A nanobody against an EnvC-family murein hydrolase activator

The target is a murein hydrolase activator of the EnvC family from the bacterium Halomonas, and the chain used here may be a single domain of it. Proteins of this family switch on the enzymes that cut the cell wall during division. The binder is a nanobody of 112 residues. Both chains are numbered sequentially as shown, so the nanobody's numbers do not follow an antibody scheme.

Target sequence: GSSRPARQASLPDPGDLPASARRWPWPLDDYRIVRSFGADGRGTLQPMLLATDRGAQAKSVADGEVRFAESMRQLGQVVIVHHADNLQSVYALCERPLVANGDSVSRGTAVCEVGYSNDTERFDLLFDLRHGGKPIDPRRVLR

Starting nanobody: EVQLVESGGGLVQAGGSLRLSCVASGITLGNRFMAWYRQPPGNERDWVATIWNDLTFYADSVKGRFTVSRDNAKNTLYLQMNSLEPEDTATYYCWDLDSNIWGQGTLVTVSS

Folding the sequences together gives this model.
Amino acid sequence: GSSRPARQASLPDPGDLPASARRWPWPLDDYRIVRSFGADGRGTLQPMLLATDRGAQAKSVADGEVRFAESMRQLGQVVIVHHADNLQSVYALCERPLVANGDSVSRGTAVCEVGYSNDTERFDLLFDLRHGGKPIDPRRVLR
Amino acid sequence: EVQLVESGGGLVQAGGSLRLSCVASGITLGNRFMAWYRQPPGNERDWVATIWNDLTFYADSVKGRFTVSRDNAKNTLYLQMNSLEPEDTATYYCWDLDSNIWGQGTLVTVSS
């Protein structure tokens, strides 16, 4: 990637990311970051958590193919989209998927409806980005 | 070239146990998102279990009975199957998200 004059706090690290992984939209139209990506106090990497409103739909951050869409009791409905350059986006804590494994999606395609978490009393989307199977900070890629 | 090779299937009585193996080549398992699926005779392929980093996830039908794990030194994904039921009879496949490669499958038959 390359830098632009109007700097952003979330500019991608040009050495670690493919060119296709820049300036992707956020997966929600309205959101509040309630947990940033990063290591917790025990050093465990935690995915980003985005609070939103009832009925919100998470949207694919880029063109891709749905490679996983299953219910995981600990994570609700989970959708994973495979993108160019071995990038993947993960949408979890969903109430229902809006796509099926094998579907092609465009950037902005609704992939799941965000679910309600009794533990937090919020509608939270768990959102993760991965490159070559390794998690990356979404704020390096999202605009 | 990525290849996944399953083994360990066979005939077992209800209540029994089996351990399936999936040996990978062309990739290092590491912390990859990998899953076991199964295809019962005459049916669609169903998700069974996933390992992702150090987290594991299970379909409701196998929770508490099956355990997915991996041994990175042997580049092998495992599925430990306990308390087997006739409904577990299927061909079991291992799958790697990144490569979208499936193994050839290993047949598990559970007799009553």

The site lies mostly on strands of the target. Its greasy part is formed by F68, M72, L75, I80 and V90. Around these sit the charged residues E65, R67, E70 and R130, the polar S71, H82 and Q88, and loop residues R73, N86, N101, G132 and G133. Every structure and every binding effect described here was computed; none was measured at the bench.

In the starting model, the nanobody's F33, W47, T50 and F57 covered the greasy patch, and W52 lay against V90, D128 and R130. D60 formed a salt bridge with R73. From the third binding loop (CDR3), W95, L97, D98 and N100 all reached R67, among other residues.

The first variant carried F to I at position 57, in the second binding loop (CDR2). F57 had rested on the target's M72 and L75. In summary, the replacement was a large predicted setback, and the parent was kept. The model gave no trustworthy placement for I57, so its contacts cannot be described. Isoleucine is also greasy, so the loss may reflect the missing aromatic ring.

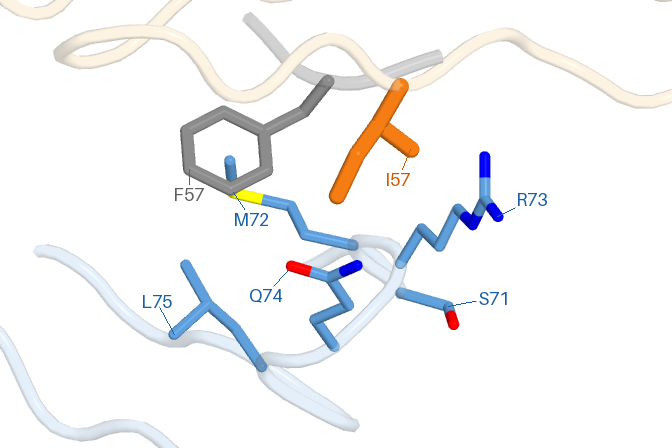
F57I in the nanobody, with the old side chain in gray, the new one in orange and target residues, including M72 and L75, in blue. The close-ups each come from a single predicted structure, whose polar contacts are dashed; only those that persist from model to model count as bonds in the text.

The next variant combined F to S at position 57 with L to I at position 97 in CDR3. F57 again covered M72 and L75, while L97 packed against R67 and I80 and gave R67 a backbone hydrogen bond. Upon these replacements, the complex was predicted to form less readily, and the parent stayed. With no reliable pose, the loss cannot be divided between the two, though serine is small and polar for a greasy spot.

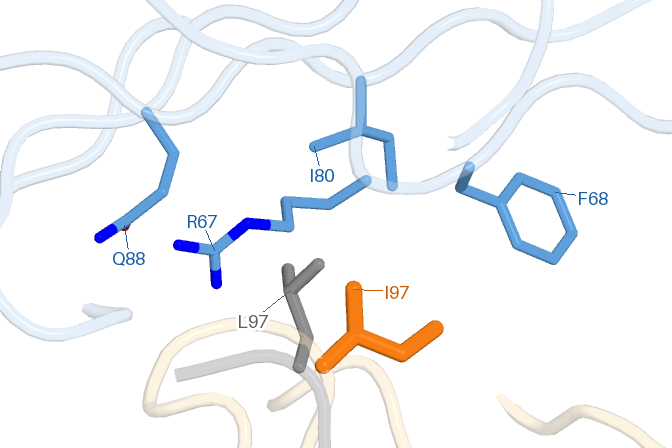
L97I in the nanobody, beside the target's R67, F68, I80 and Q88.

Another pair followed: T to D at position 50 and D to N at position 98. T50 sat against M72. D98 gave R67 a backbone hydrogen bond, while its side chain bonded to Q88 and to the backbone of G133 and packed on G133. For this pair, predicted binding was much lower, and the parent was unchanged. The new contacts could not be modelled with confidence. D50 would bring a charge near greasy M72 and N98 would remove one, but neither can be blamed alone.

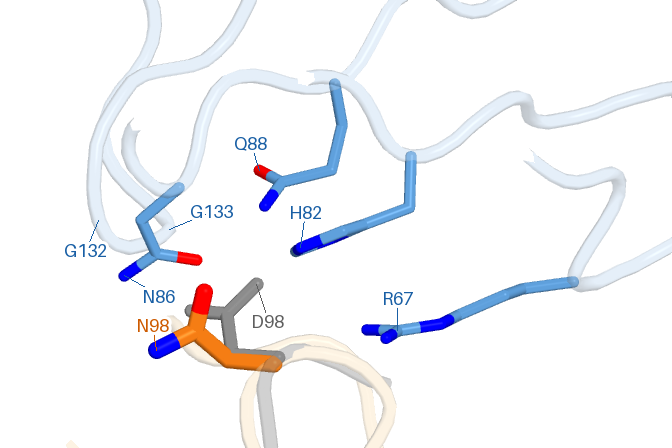
D98N, laid onto the earlier design's pose, near the target's R67, N86, Q88 and G133.

Then came D to K at position 98 together with N to P at position 100. D98 held the contacts just described, and its neighbor N100 packed on R67. The pair was a large predicted loss for binding and was not carried forward. No dependable pose emerged. Lysine reverses the charge near R67, which may have hurt, but proline changed at the same time.

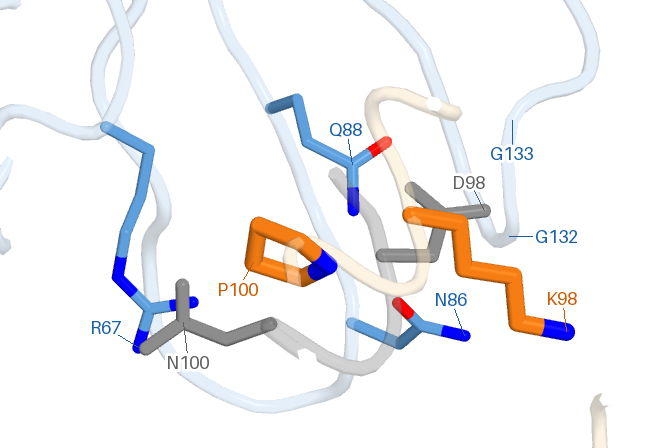
D98K and N100P in the nanobody, facing the target's R67, N86, Q88, G132 and G133.

The following variant paired L to K at position 55 in CDR2 with D to E at position 98. L55 had no lasting contact with the target, while D98 still bonded to R67, Q88 and G133. In summary, this was a large predicted improvement, and both replacements passed into the new parent. E98 kept the backbone bond to R67, but its side chain now bonded to N86 and packed on N86 and G132. K55 still touched nothing steadily. The longer acidic side chain may suit this loop, though the pair was never separated.

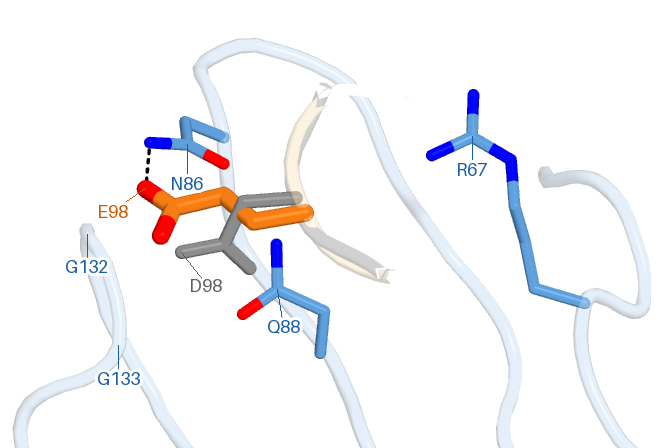
D98E in the nanobody, with the target's R67, N86, Q88, G132 and G133.

On that parent, F to D at position 57 was joined by W to Y at position 95. F57 covered M72 and L75, and W95 lay against R67. Upon these replacements, the complex was predicted to form much less readily, so the parent remained. Its pose was too uncertain to read. A charged aspartate is a poor match for M72 and L75, which may explain part of the loss, but the share due to Y95 is unknown.

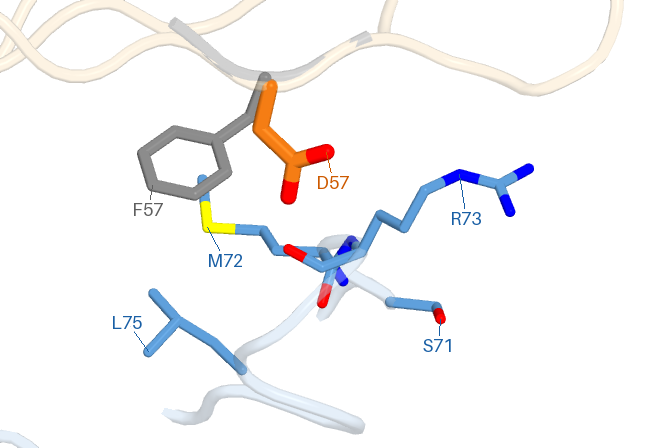
F57D, laid onto the earlier design's pose, near the target's S71, M72, R73 and L75.

L to N at position 97 was examined alone. L97 packed on R67 and I80 and made its backbone bond to R67. For this variant, predicted binding was much lower, and the parent held. N97 still packed on I80, but its backbone and side chain both bonded to H82 instead. E98 lost its backbone bond to R67, and W52 lost R130, while E98 gained packing on G133 and N100 on H82. The new polar bonds probably did not repay the lost greasy surface and the contacts with R67.

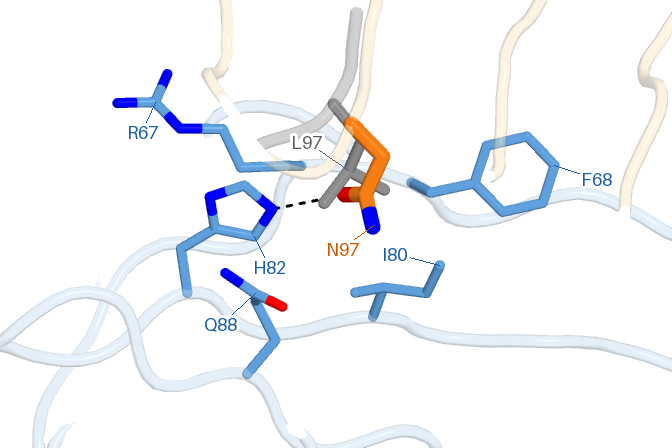
L97N in the nanobody, beside the target's R67, F68, I80, H82 and Q88.

In CDR2, N to D at position 53 came next. N53 had made a hydrogen bond to the target's R130. The replacement was a clear predicted gain for binding, and D53 joined the parent. It formed a salt bridge with R130, and the likely reason is simple: a negative charge now faced a positive one.

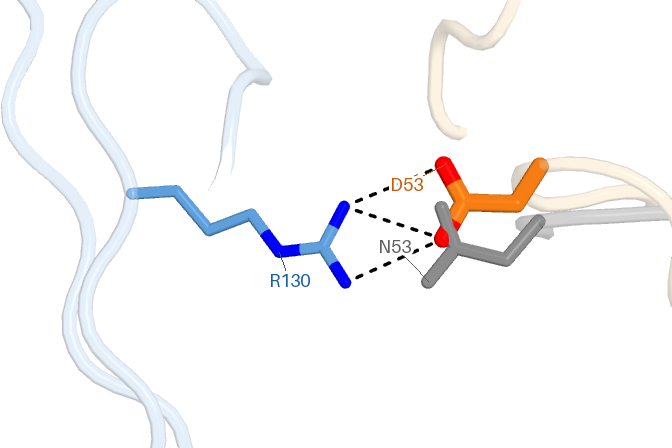
N53D in the nanobody, facing the target's R130.

The next variant had F to H at position 33, in the first binding loop (CDR1). F33 packed on F68, M72 and I80. In summary, this was a large predicted setback, and F33 was retained. H33 touched only F68, although W52 picked up I80. Histidine is smaller and more polar than phenylalanine, which probably left the greasy patch less well covered.

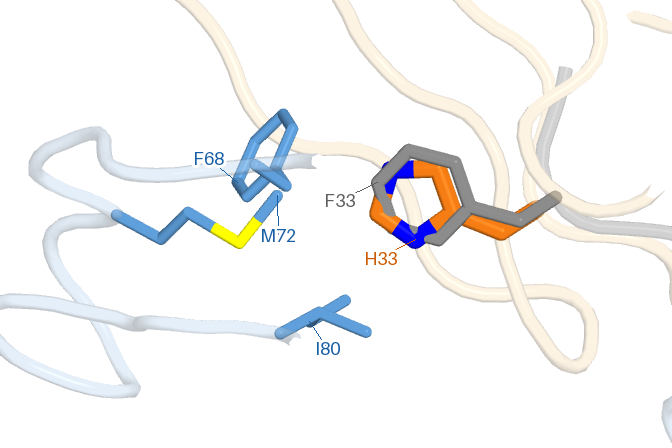
F33H in the nanobody, against the target's F68, M72 and I80.

F to L at position 57 was then combined with N to E at position 100. F57 covered M72 and L75, and N100 packed on R67. Upon both replacements, the complex was predicted to form much less readily, and neither was kept. No pose could be trusted, so the contacts do not explain the result or show which replacement mattered more.

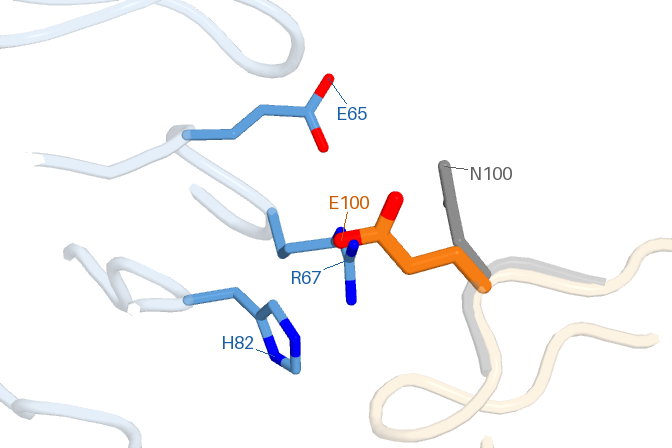
N100E, laid onto the earlier design's pose, near the target's E65, R67 and H82.

E to A at position 98 removed the side chain that bonded to N86 and packed on N86 and G132. For this variant, predicted binding was lower, and E98 stayed in the parent. A98 kept the backbone bond to R67 and the packing on G132, but lost N86. R32 gained a bond to the backbone of G132, while L97 no longer packed on R67. Alanine has no polar group to offer N86, which probably accounts for some of the loss.

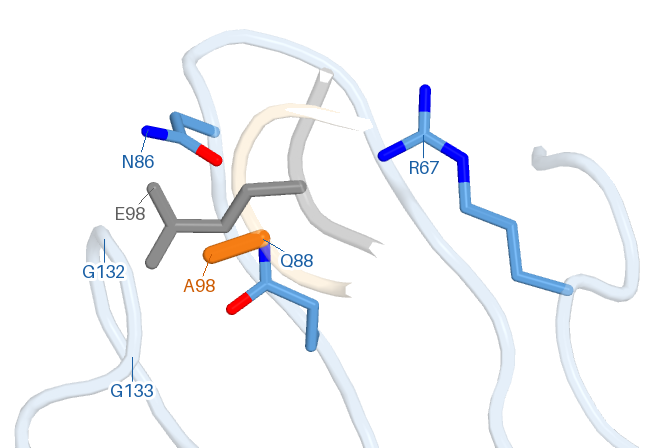
E98A in the nanobody, with the target's R67, N86, Q88, G132 and G133.

The same E to A at position 98 was then joined by L to F at position 97. L97 had its packing on R67 and I80 and its backbone bond to R67; E98 had its contacts with R67, N86 and G132. The pair was a large predicted loss for binding, and the parent was unchanged. F97 packed on I80 and Q88 but let go of R67, and A98 made only slight contact with H82 and N86. Since A98 alone had cost less, F97 probably added to the damage.

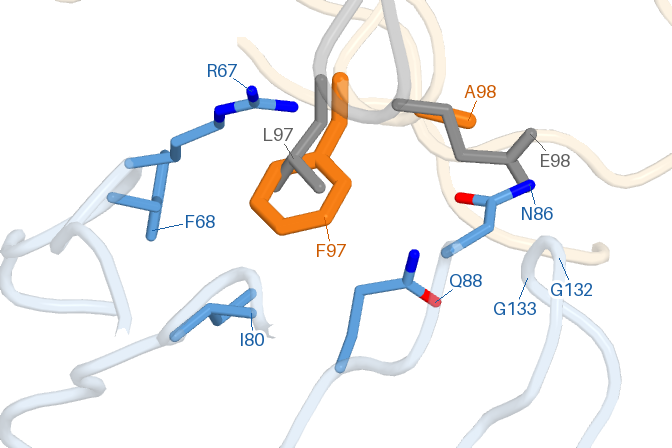
L97F and E98A in the nanobody, with the target's R67, I80, N86, Q88 and G132.

T to V at position 50 replaced a residue that packed on M72. In summary, it was a neutral change by prediction, and T50 was kept. V50 packed on both F68 and M72, but F33 lost M72, W47 lost F68 and M72, and the nanobody's D46 came close to the like-charged E70. The greasier side chain's gain may have been offset by these changes.

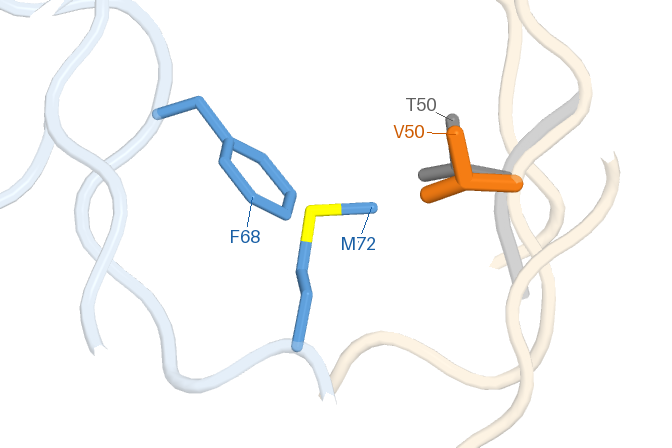
T50V in the nanobody, against the target's F68 and M72.

The V at position 50 was next paired with E to Q at position 98. T50 touched M72, and E98 held R67, N86 and G132. Upon these replacements, the complex was predicted to form about as readily as before, and the parent was retained. V50 again packed on F68 and M72, with F33 losing M72 and D46 nearing E70. Q98 kept the backbone bond to R67 and the packing on G132, and swapped N86 for a side-chain bond to the backbone of G133. Glutamine is similar in size to glutamate and still polar, which may be why it was tolerated in this pairing.

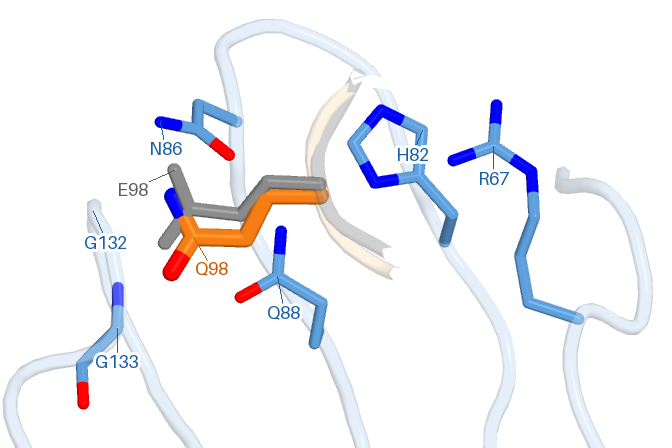
E98Q in the nanobody, with the target's R67, H82, N86, G132 and G133.

N to E at position 100 was also modelled by itself. N100 had packed on R67. For this variant, predicted binding was much lower, and N100 remained. E100 formed a salt bridge with R67, packed on R67 and H82, and bonded to H82. However, L97 lost its packing and backbone bond to R67, and E98 lost its backbone bond there too, gaining only packing on G133. The new charge pair probably did not make up for those losses.

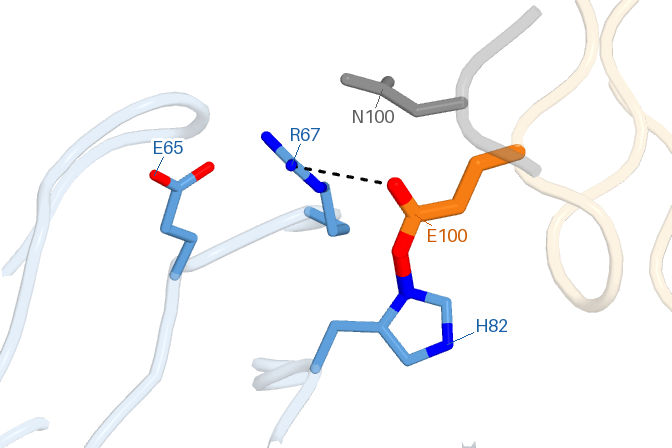
N100E in the nanobody, beside the target's E65, R67 and H82.

W to Q at position 95 replaced the tryptophan that lay against R67. It was a large predicted loss for binding, and W95 was kept. Q95 hardly met R67, and L97 lost I80. Small gains elsewhere (W47 on S71, W52 on D128, and a backbone bond from E98 to H82) did not compensate. The likely cause is the loss of a broad aromatic surface.

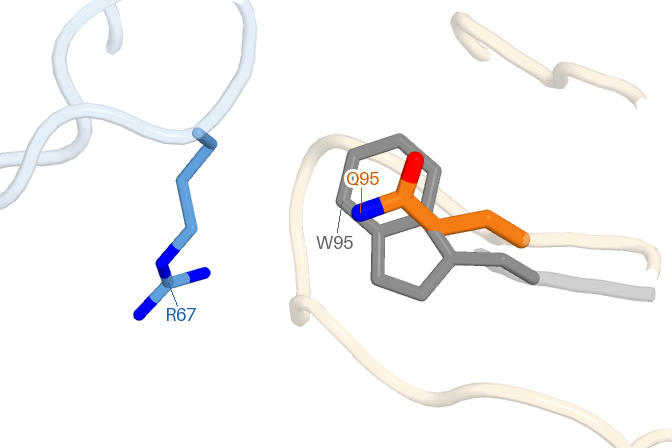
W95Q in the nanobody, facing the target's R67.

The last variant had L to Y at position 97, where leucine packed on R67 and I80 and made its backbone bond to R67. In summary, it was a predicted setback, and the parent stood. Y97 kept all those contacts and added Q88, so the contacts do not explain the loss; the tyrosine's extra bulk may fit poorly.

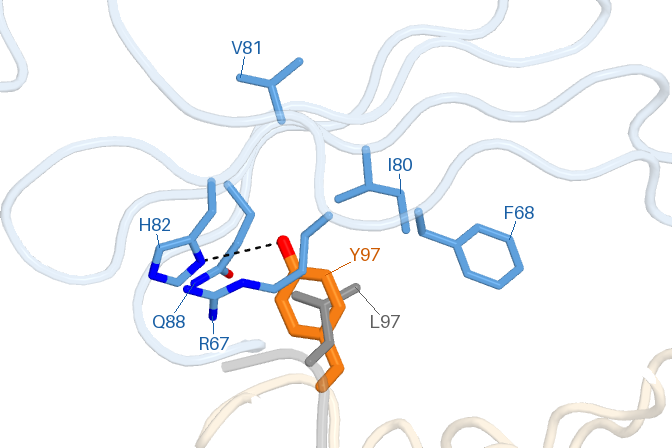
L97Y in the nanobody, with the target's R67, F68, I80, H82 and Q88.

The best design overall was therefore the parent carrying L55K, D98E and N53D, with a large predicted improvement over the start and a confidently modelled interface.

Final nanobody: EVQLVESGGGLVQAGGSLRLSCVASGITLGNRFMAWYRQPPGNERDWVATIWDDKTFYADSVKGRFTVSRDNAKNTLYLQMNSLEPEDTATYYCWDLESNIWGQGTLVTVSS

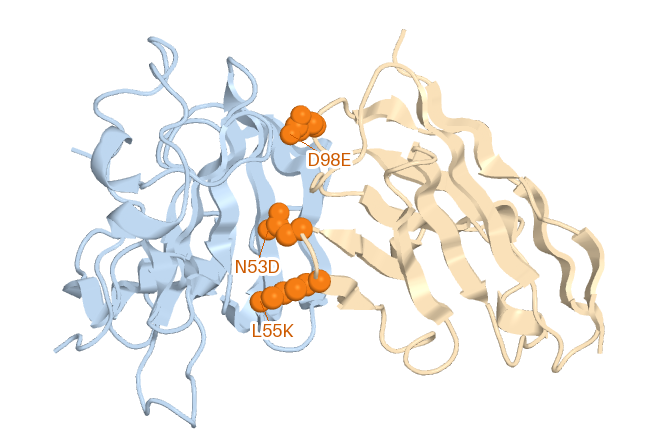
The whole final complex, with the target in pale blue, the nanobody in pale orange and the side chains that differ from the start as orange spheres.

For this target, the predictions favor a greasy, largely aromatic surface over F68, M72, L75 and I80. F33 and F57 carry much of it: histidine at 33 and isoleucine at 57 were each costly alone, and the other replacements at 57 also fared badly, though always in company. Position 50 has more freedom, since valine did as well as threonine; aspartate there failed only alongside another replacement.

Around R67, the predictions favor W95 for its broad ring, L97 for its compact greasy side chain, and N100. Asparagine or tyrosine at 97 and glutamate at 100 all lowered predicted binding, so a new polar bond or salt bridge is a poor trade if it disturbs the contacts with R67. Toward N86 and G132, position 98 favors a long polar side chain. Glutamate served well, glutamine was tolerated beside V50, and alanine was worse. Asparagine and lysine fell only in pairs, so the case against them is weaker.

Facing R130, an acidic residue at 53 is favored over asparagine. The value of K55 remains open, because it arrived with E98 and touched nothing steadily. The things to avoid are polar or charged side chains over the greasy patch, and changes in CDR3 that loosen its hold on R67.